# Designing a nanobody against a methyltransferase DNA binding domain protein

The target is a bacterial methylated-DNA-[protein]-cysteine S-methyltransferase DNA binding domain-containing protein.

Target sequence: MNDFFEQVYAIVGKIPYGKVVSYGEISWMLGRPRSAREVGRAMRFCPEKLPCHRVVRADGSITGDSHAEVRKILLENEGITFLPGGRVDMKTHRWSG

Starting nanobody, numbered sequentially along its chain: EVQLVESGGGLVQPGGSLRLSCAASGRTSSLYLMAWFRQAPGQEREFVAGILIGDGTLLYADSVRGRFTNSRDNSKNTLYLQMNSLRAEDTAVYYCAAILGSGRGLGGSFSPEWYWGQGTLVTVSS

Folding the sequences together gives this model.
């Protein structure tokens, strides 16, 4: 596992219960504002112990099939609300670091 | 591979209770998530309840919260769904489902392979 991935996971481990952050916001927190795709790549290997479900797209969307539904349920169990159309209410639940 | 066998379905009156069981066999040491889904005629399959195996976190769809209780017997690799205060709209085929872990959480573009049972019918009717 490379050093960049470990830096991403360190950020993910700090995301508070009931908060979310986008891939792009993590890249900015790491001083690499153009690395959102690299953050997405790291999230494919996100360790089970970390709150990996708290990382969402910038527009609050959660893509996928039944897997996306389970992620939505995980977030709802933390009190995160969704806008009409199924996007996370980013204004309310965004973690600013 | 994991094999999932559901049991406990049947006919029950509104307001009644029923307990479903899902026995897992095969590579059960790698289980990450076990869940119940259901599908009523003419409807899409929907999530009902689940459990994250690593920390025991219980998950519920809003439509069943407070009425259904998920639990797991770790020694038998069996997931239970206790269904109380049943309503006609709970009528469906209930499916057990599972994801095997690879050390990865449910984040980003990770797309794990789902394993499905064959289903057990629950009918809520007077």
């Amino acid at each position: 596992m490379n050093d960049f991935f470990e830096q991403v996971y360190a950020i993910v481990g700090k995301i508070p219960y009931g908060k979310v952050v986008s891939y792009g916001e993590i890249s900015w927190m790491l001083g690499r504002p153009r690395s959102a795709r690299e953050v997405g790549r790291a999230m494919r290997f996100c360790p089970e112990k970390l709150p990996c479900h708290r990382v969402v797209r910038a527009d609050g969307s959660i893509t996928g099939d039944s897997h996306a539904e389970v992620r939505k349920i995980l977030l709802e169990n933390e009190g995160i609300t969704f806008l009409p159309g199924g996007r996370v209410d980013m204004k309310t639940h965004r973690w600013s670091g | 591979e994991v094999q999932l066998v559901e049991s406990g379905g049947g006919l029950v009156q509104p307001g009644g209770s029923l307990r479903l069981s899902c026995a897992a066999s095969g590579r059960t040491s790698s289980l990450y998530l076990m869940a119940w889904f259901r599908q009523a005629p003419g409807q899409e399959r929907e999530f009902v309840a689940g459990i994250l195996i690593g920390d025991g976190t219980l998950l519920y769809a809003d439509s069943v919260r407070g009425r259904f209780t998920n639990s797991r017997d770790n020694s038998k690799n069996t997931l239970y769904l206790q269904m109380n205060s049943l309503r006609a709209e709970d009528t469906a085929v209930y499916y057990c489902a599972a994801i095997l872990g690879s050390g990865r959480g449910l984040g980003g573009s990770f797309s794990p392979e789902w394993y499905w049972g064959q289903g057990t019918l629950v009918t809520v009717s007077s």

Every structure and every effect on binding described here is predicted by computation, not measured.

## 1. What do L59D and G107S do to the starting design?

They bring a large predicted loss and are dropped. In the binder's CDR2, Leu59 lies against target Ile73, Leu74 and Asn77, while Gly107 in CDR3 skims target Met43, Cys52 and Arg71. The variant has no reliable pose. A charged aspartate beside two hydrophobic side chains is a plausible cause, though the serine may contribute.

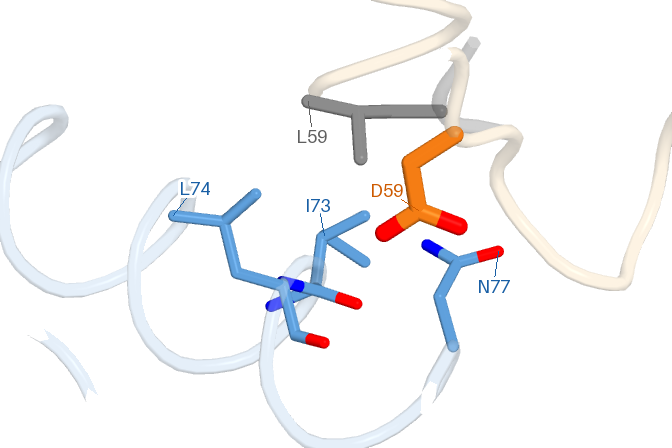
L59D is shown with the old side chain in gray, the new one in orange and target Ile73, Leu74 and Asn77 in blue. These views use one predicted model apiece and draw its polar contacts as dashes; the text goes by what most predictions agree on, which may be fewer bonds.

## 2. How do I99F and L106Y in CDR3 fare?

The pair scores above the start and becomes the current lead. Binder Ile99 has no steady contact, whereas Phe99 reaches Ser66, His67 and Val70 on a target helix. Tyr106 keeps the leucine's packing against target His67 but loses its backbone hydrogen bond with His53.

The pose shifts, bringing binder Tyr32 onto target Val70 and binder Leu52 onto target Leu74. It also separates the like charges of binder Asp62 and target Glu76, while costing contacts at binder Gly103 and Arg104. The larger ring at 99 may help, but neither mutation is tested alone.

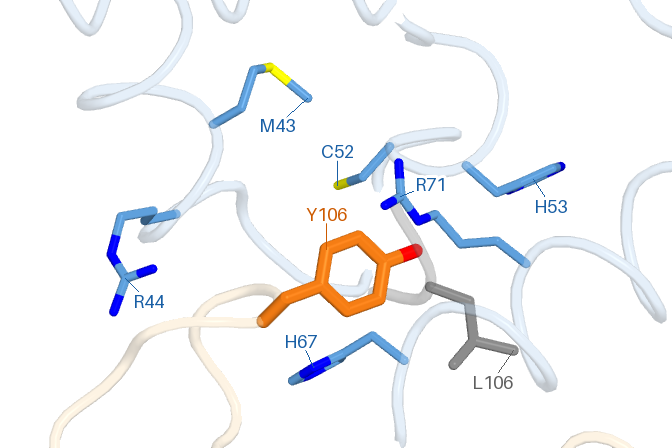
L106Y is shown with target residues including His53, His67 and Arg71.

## 3. What happens with L52P and G108N?

The variant scores far below the current lead. Before the change, Leu52 in CDR2 rests on target Leu74, and Gly108 in CDR3 grazes target Phe45; afterward, the binder cannot be placed with confidence. Proline restricts the backbone and replacing glycine removes flexibility, so either loop may lose its shape.

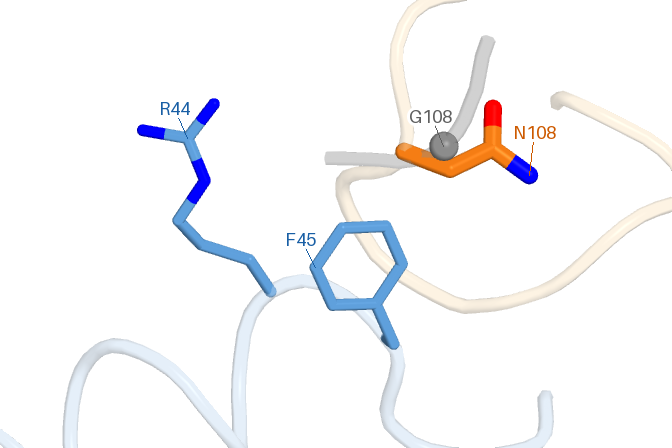
G108N appears with target Arg44 and Phe45.

## 4. Where do G101Y and W114K leave the design?

These CDR3 mutations leave it with a predicted loss. Binder Gly101 only brushes target Glu48, but Trp114 covers target Ser66, Val70 and Ile73. No dependable pose emerges for the variant. A flexible, charged lysine probably substitutes poorly for a broad ring on this mostly hydrophobic patch, although the tyrosine could also interfere.

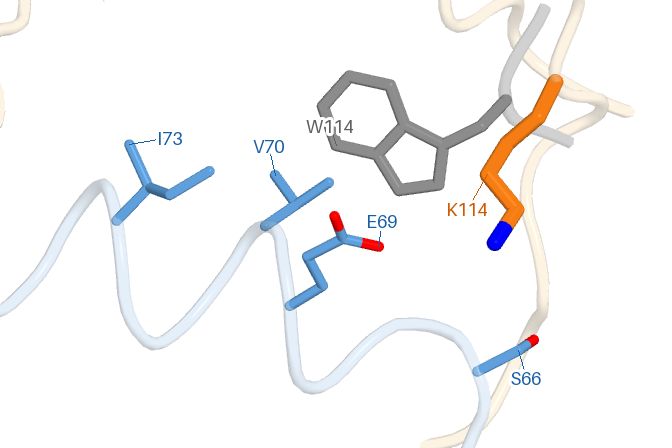
W114K is drawn with target Ser66, Glu69, Val70 and Ile73.

## 5. What is the effect of L59V with G103W?

The predicted loss is large. In the current lead, Leu59 meets target Leu74 and Asn77, and the backbone of Gly103 in CDR3 hydrogen-bonds to target Glu48. The new contacts are uncertain, but valine has less reach than leucine, and tryptophan may crowd a close backbone approach.

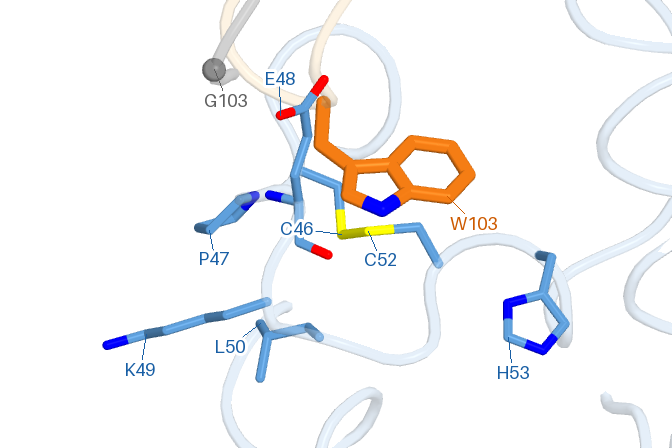
G103W is shown with target residues including Cys46, Pro47 and Glu48.

## 6. How do L52Y, L58I and G108L work together?

Together they score far below the current lead. Of the binder residues replaced, Leu52 packs against target Leu74, while Leu58 in CDR2 and Gly108 lightly touch target Asn77 and Phe45, respectively. Tyrosine may be too bulky at 52, but with three mutations and no trustworthy pose, the cause stays open.

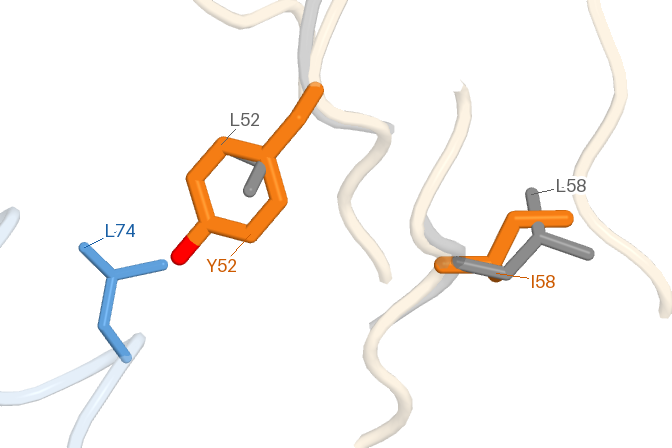
L52Y and L58I appear with target Leu74.

## 7. What comes of pairing L59W with F99A?

A large predicted loss follows. Alanine removes the binder ring that spans target Ser66, His67 and Val70, and tryptophan adds bulk where Leu59 meets target Leu74 and Asn77. The variant finds no convincing placement, which could reflect lost packing, crowding or both.

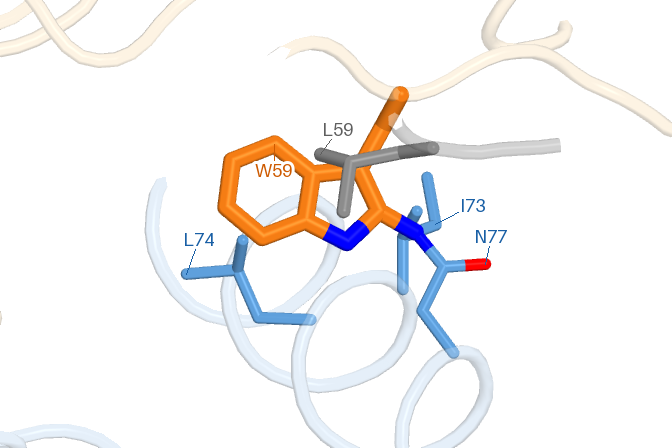
L59W is drawn with target Ile73, Leu74 and Asn77.

## 8. How does the design respond to F99Y and Y106T?

It scores about level with the current lead, which is kept. Binder Tyr99 preserves the ring's packing on target His67 and Val70, gives up Ser66 and adds a hydrogen bond to His67. Thr106 makes no steady contact, whereas Tyr106 leans on target His67. The new bond may offset that loss, or the ring at 106 may matter little here.

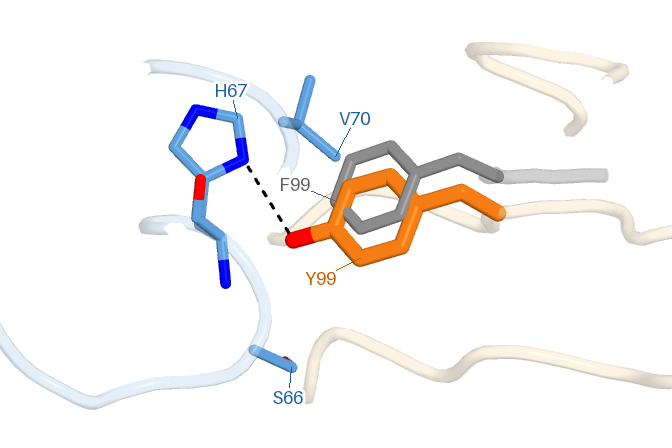
F99Y is shown with target Ser66, His67 and Val70.

## 9. What do Y106G and W114M change?

The design now scores far below the current lead. Two binder rings disappear: Tyr106 from target His67, and Trp114 from target Ser66, Val70 and Ile73. The resulting pose is unreliable. Since threonine is tolerated at 106 in round 8, suspicion falls on the missing tryptophan or on glycine loosening the loop.

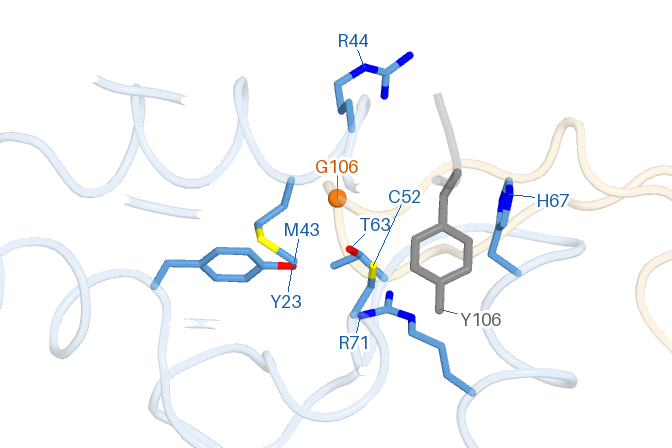
Y106G appears with target residues including Met43, His67 and Arg71.

## 10. What follows from L59Q, Y106S and G108N?

The result is a large predicted loss. Polar side chains replace binder Leu59, which contacts target Leu74 and Asn77; Tyr106, which contacts target His67; and Gly108, which skims target Phe45. Reduced hydrophobic packing is a reasonable guess, but there is no dependable pose to check it against.

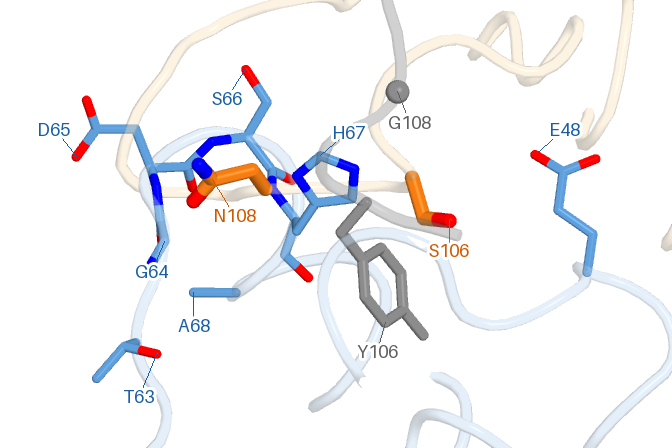
Y106S and G108N are drawn with target residues including Asp65, Ser66 and His67.

## 11. How do the CDR2 neighbors L58F and L59V fare?

They score below the current lead. Binder Phe58, like the leucine before it, only grazes target Asn77. Val59 holds on to target Asn77 but no longer reaches Leu74, and binder Phe99 slips off target Ser66. The ring at 58 seems to add nothing, while the shorter side chain at 59 gives up a hydrophobic contact.

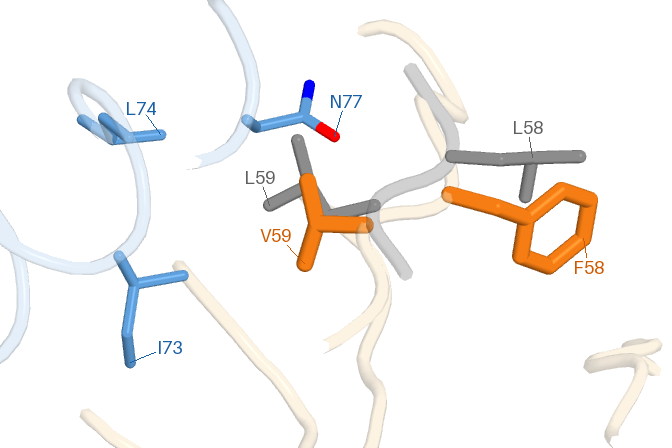
L58F and L59V are shown with target Ile73, Leu74 and Asn77.

## 12. What is the outcome of L33F, G105E and G107S?

It is a predicted loss. In CDR1, Phe33 settles on target Ile73, whereas Leu33 merely brushes target Val70. In CDR3, Gly105 and Gly107 form backbone hydrogen bonds with target Cys46 and Arg44, and both bonds vanish. Glu105 instead packs against and hydrogen-bonds to target Tyr23, Ser107 just reaches target His67, and binder Tyr106 leaves that histidine. The new side-chain contacts apparently fail to repay the lost backbone pairing.

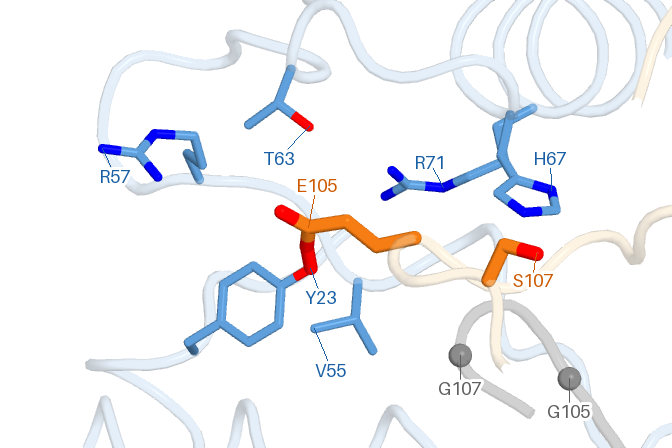
G105E and G107S appear with target residues including Tyr23, His67 and Arg71.

## 13. Where does a variant with Y32V and Y106E land?

It scores far below the current lead. Tyr32 in CDR1 normally lies against target Glu48 and Val70, and binder Tyr106 against target His67. The variant cannot be positioned reliably. Valine may be too short to bridge the two contacts at 32, and glutamate at 106 may pay a cost for shedding water.

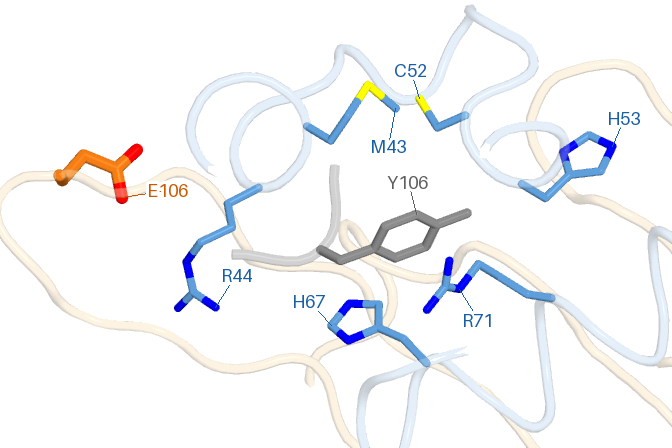
Y106E is drawn with target residues including Arg44, His67 and Arg71.

## 14. What do L33M and G107F bring?

They bring a predicted gain, and both enter the current lead. Binder Met33 makes only glancing contact, as Leu33 does, now with target Ile73 and Leu74 as well as Val70. Gly107 offers a backbone hydrogen bond with target Arg44, whereas Phe107 bonds through its backbone to target Cys46 and His67 and packs against Cys52, His67 and Arg71. Binder Tyr106 comes off His67. The added aromatic packing is the likelier source of the gain, though the two mutations are not separated.

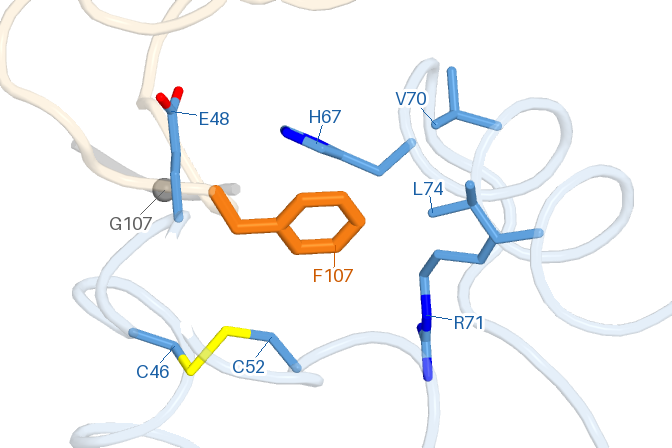
G107F is shown with target residues including Cys46, Cys52, His67 and Arg71.

## 15. How do G105V and Y106S compare?

This pair scores below the current lead. Binder Gly105, by now paired with the backbone of target Glu48, becomes a valine with only faint contacts. Tyr106, now on target Phe45, becomes a serine that skims target His67.

The pose shifts. Binder Met33, Ser102 and Arg104 gain contacts, but Tyr32 loses target Glu48 and Phe107 loses its packing on target Cys52 and His67. As in round 12, a side chain at 105 may disturb backbone pairing.

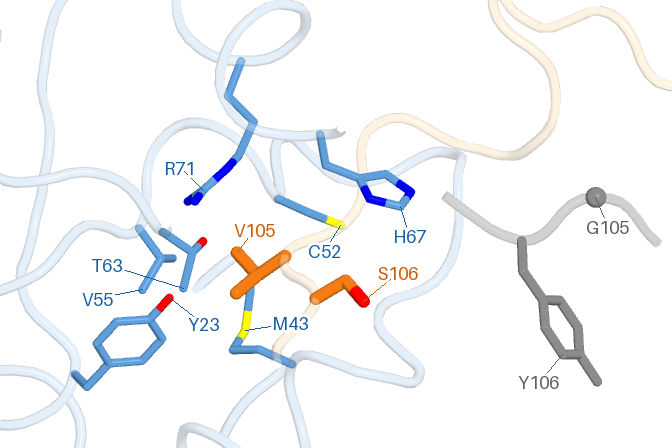
G105V and Y106S appear with target residues including Tyr23, Met43 and His67.

## 16. What happens when CDR3 takes L100Q, G108L and P112Q?

The variant scores above the current lead and replaces it. Binder position 100 has no steady contact before or after. Leu108 packs against target His67 and Val70, where glycine makes only light contacts, and Gln112 trades proline's packing on target His67 for a brush with Ser66. Binder Met33 and Leu59 both gain target Ile73, and Phe107 exchanges target His67 for His53.

Leucine plausibly fills space beside the helix. G108L is also part of the loss in round 6, however, so any benefit may depend on the surrounding residues.

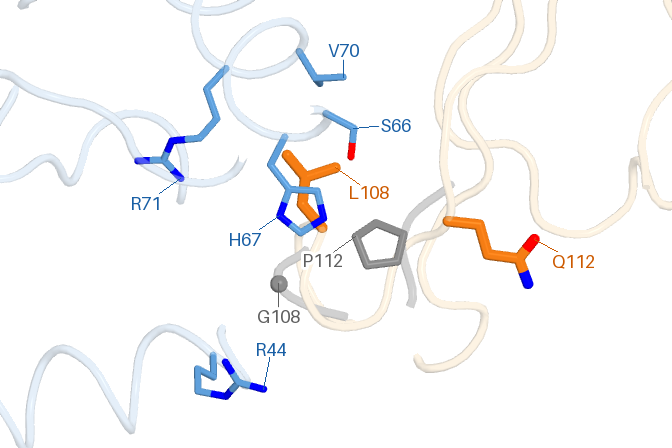
G108L and P112Q are drawn with target residues including Ser66, His67 and Val70.

## 17. What is the effect of F99I, F107G and L108A?

The three give a large predicted loss. Binder Ile99 retains target Val70 but not Ser66 or His67. Gly107 gives up the backbone bond with target Cys46 and the packing on Cys52, His53, Arg71 and Leu74. Ala108 leaves target His67 and Val70 for Phe45 and a backbone bond with Arg44. New contacts from binder Tyr106, Phe110 and Trp114 do not compensate, suggesting that the three large side chains matter as a group.

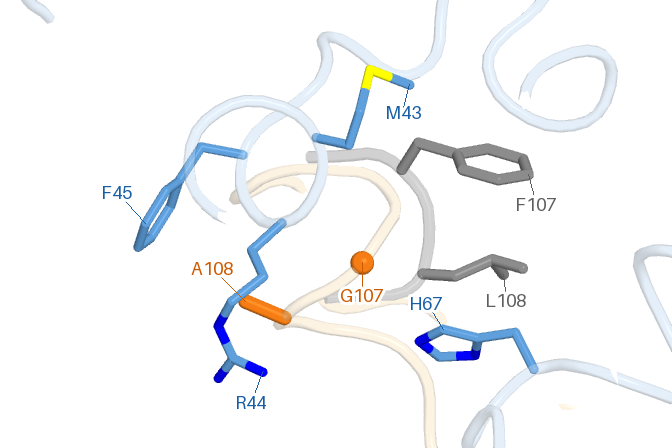
F107G and L108A are shown with target Met43, Arg44, Phe45 and His67.

## 18. How do L59I and S109Y turn out?

They score below the current lead. Binder Ile59 keeps leucine's contacts with target Ile73 and Asn77. In CDR3, Tyr109 still rests on target Arg44 but lacks serine's hydrogen bond to that residue's backbone. The missing bond may explain the loss, although isoleucine's different branching could also count.

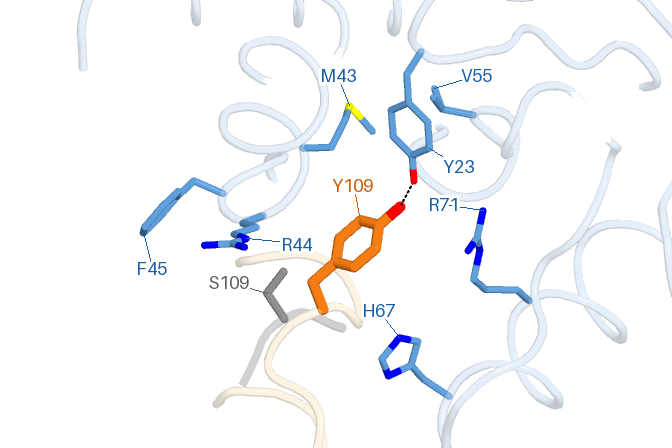
S109Y appears with target residues including Met43, Arg44 and Phe45.

## What does this target want from a binder?

The best design comes from round 16 and scores far above the start. It carries L33M, I99F, L100Q, L106Y, G107F, G108L and P112Q.

Final sequence: EVQLVESGGGLVQPGGSLRLSCAASGRTSSLYMMAWFRQAPGQEREFVAGILIGDGTLLYADSVRGRFTNSRDNSKNTLYLQMNSLRAEDTAVYYCAAFQGSGRGYFLSFSQEWYWGQGTLVTVSS

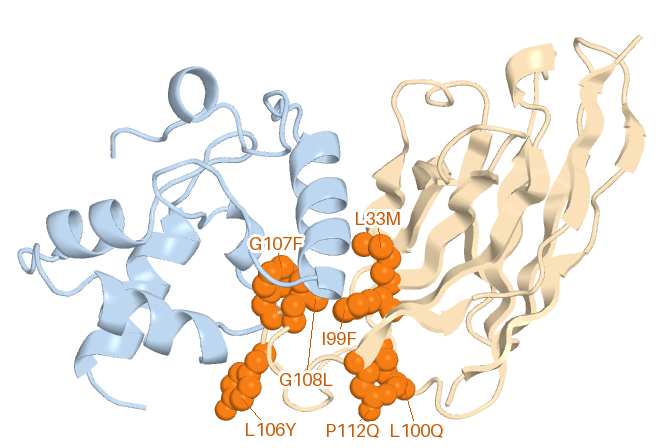
The whole final complex is shown with the target in pale blue, the binder in pale orange and the mutated side chains as orange spheres.

The predictions favor broad hydrophobic coverage of the target's helical surface from Ser66 to Asn77. In the binder, an aromatic ring at 99, Leu108, Trp114 and Tyr32 gather around target Val70. Binder Met33, Leu52, Leu59 and framework Phe47 continue the coverage over target Ile73, Leu74 and Asn77.

They also favor a CDR3 that combines packing with backbone hydrogen bonds. Binder Phe107 does both, pairing with target Cys46 and lying against Cys52, His53, Arg71 and Leu74. Glycine at 105 pairs with target Glu48, and a small serine at 109 bonds to the backbone of target Arg44. The rings of binder Tyr106 and Phe110 cover target Phe45.

The predictions disfavor shrinking binder positions 99, 107 and 108 together, adding a side chain at 105, or replacing Leu52, Leu59 or Trp114. Because every round changes several residues, these are patterns across variants, and the contribution of any single position remains an inference.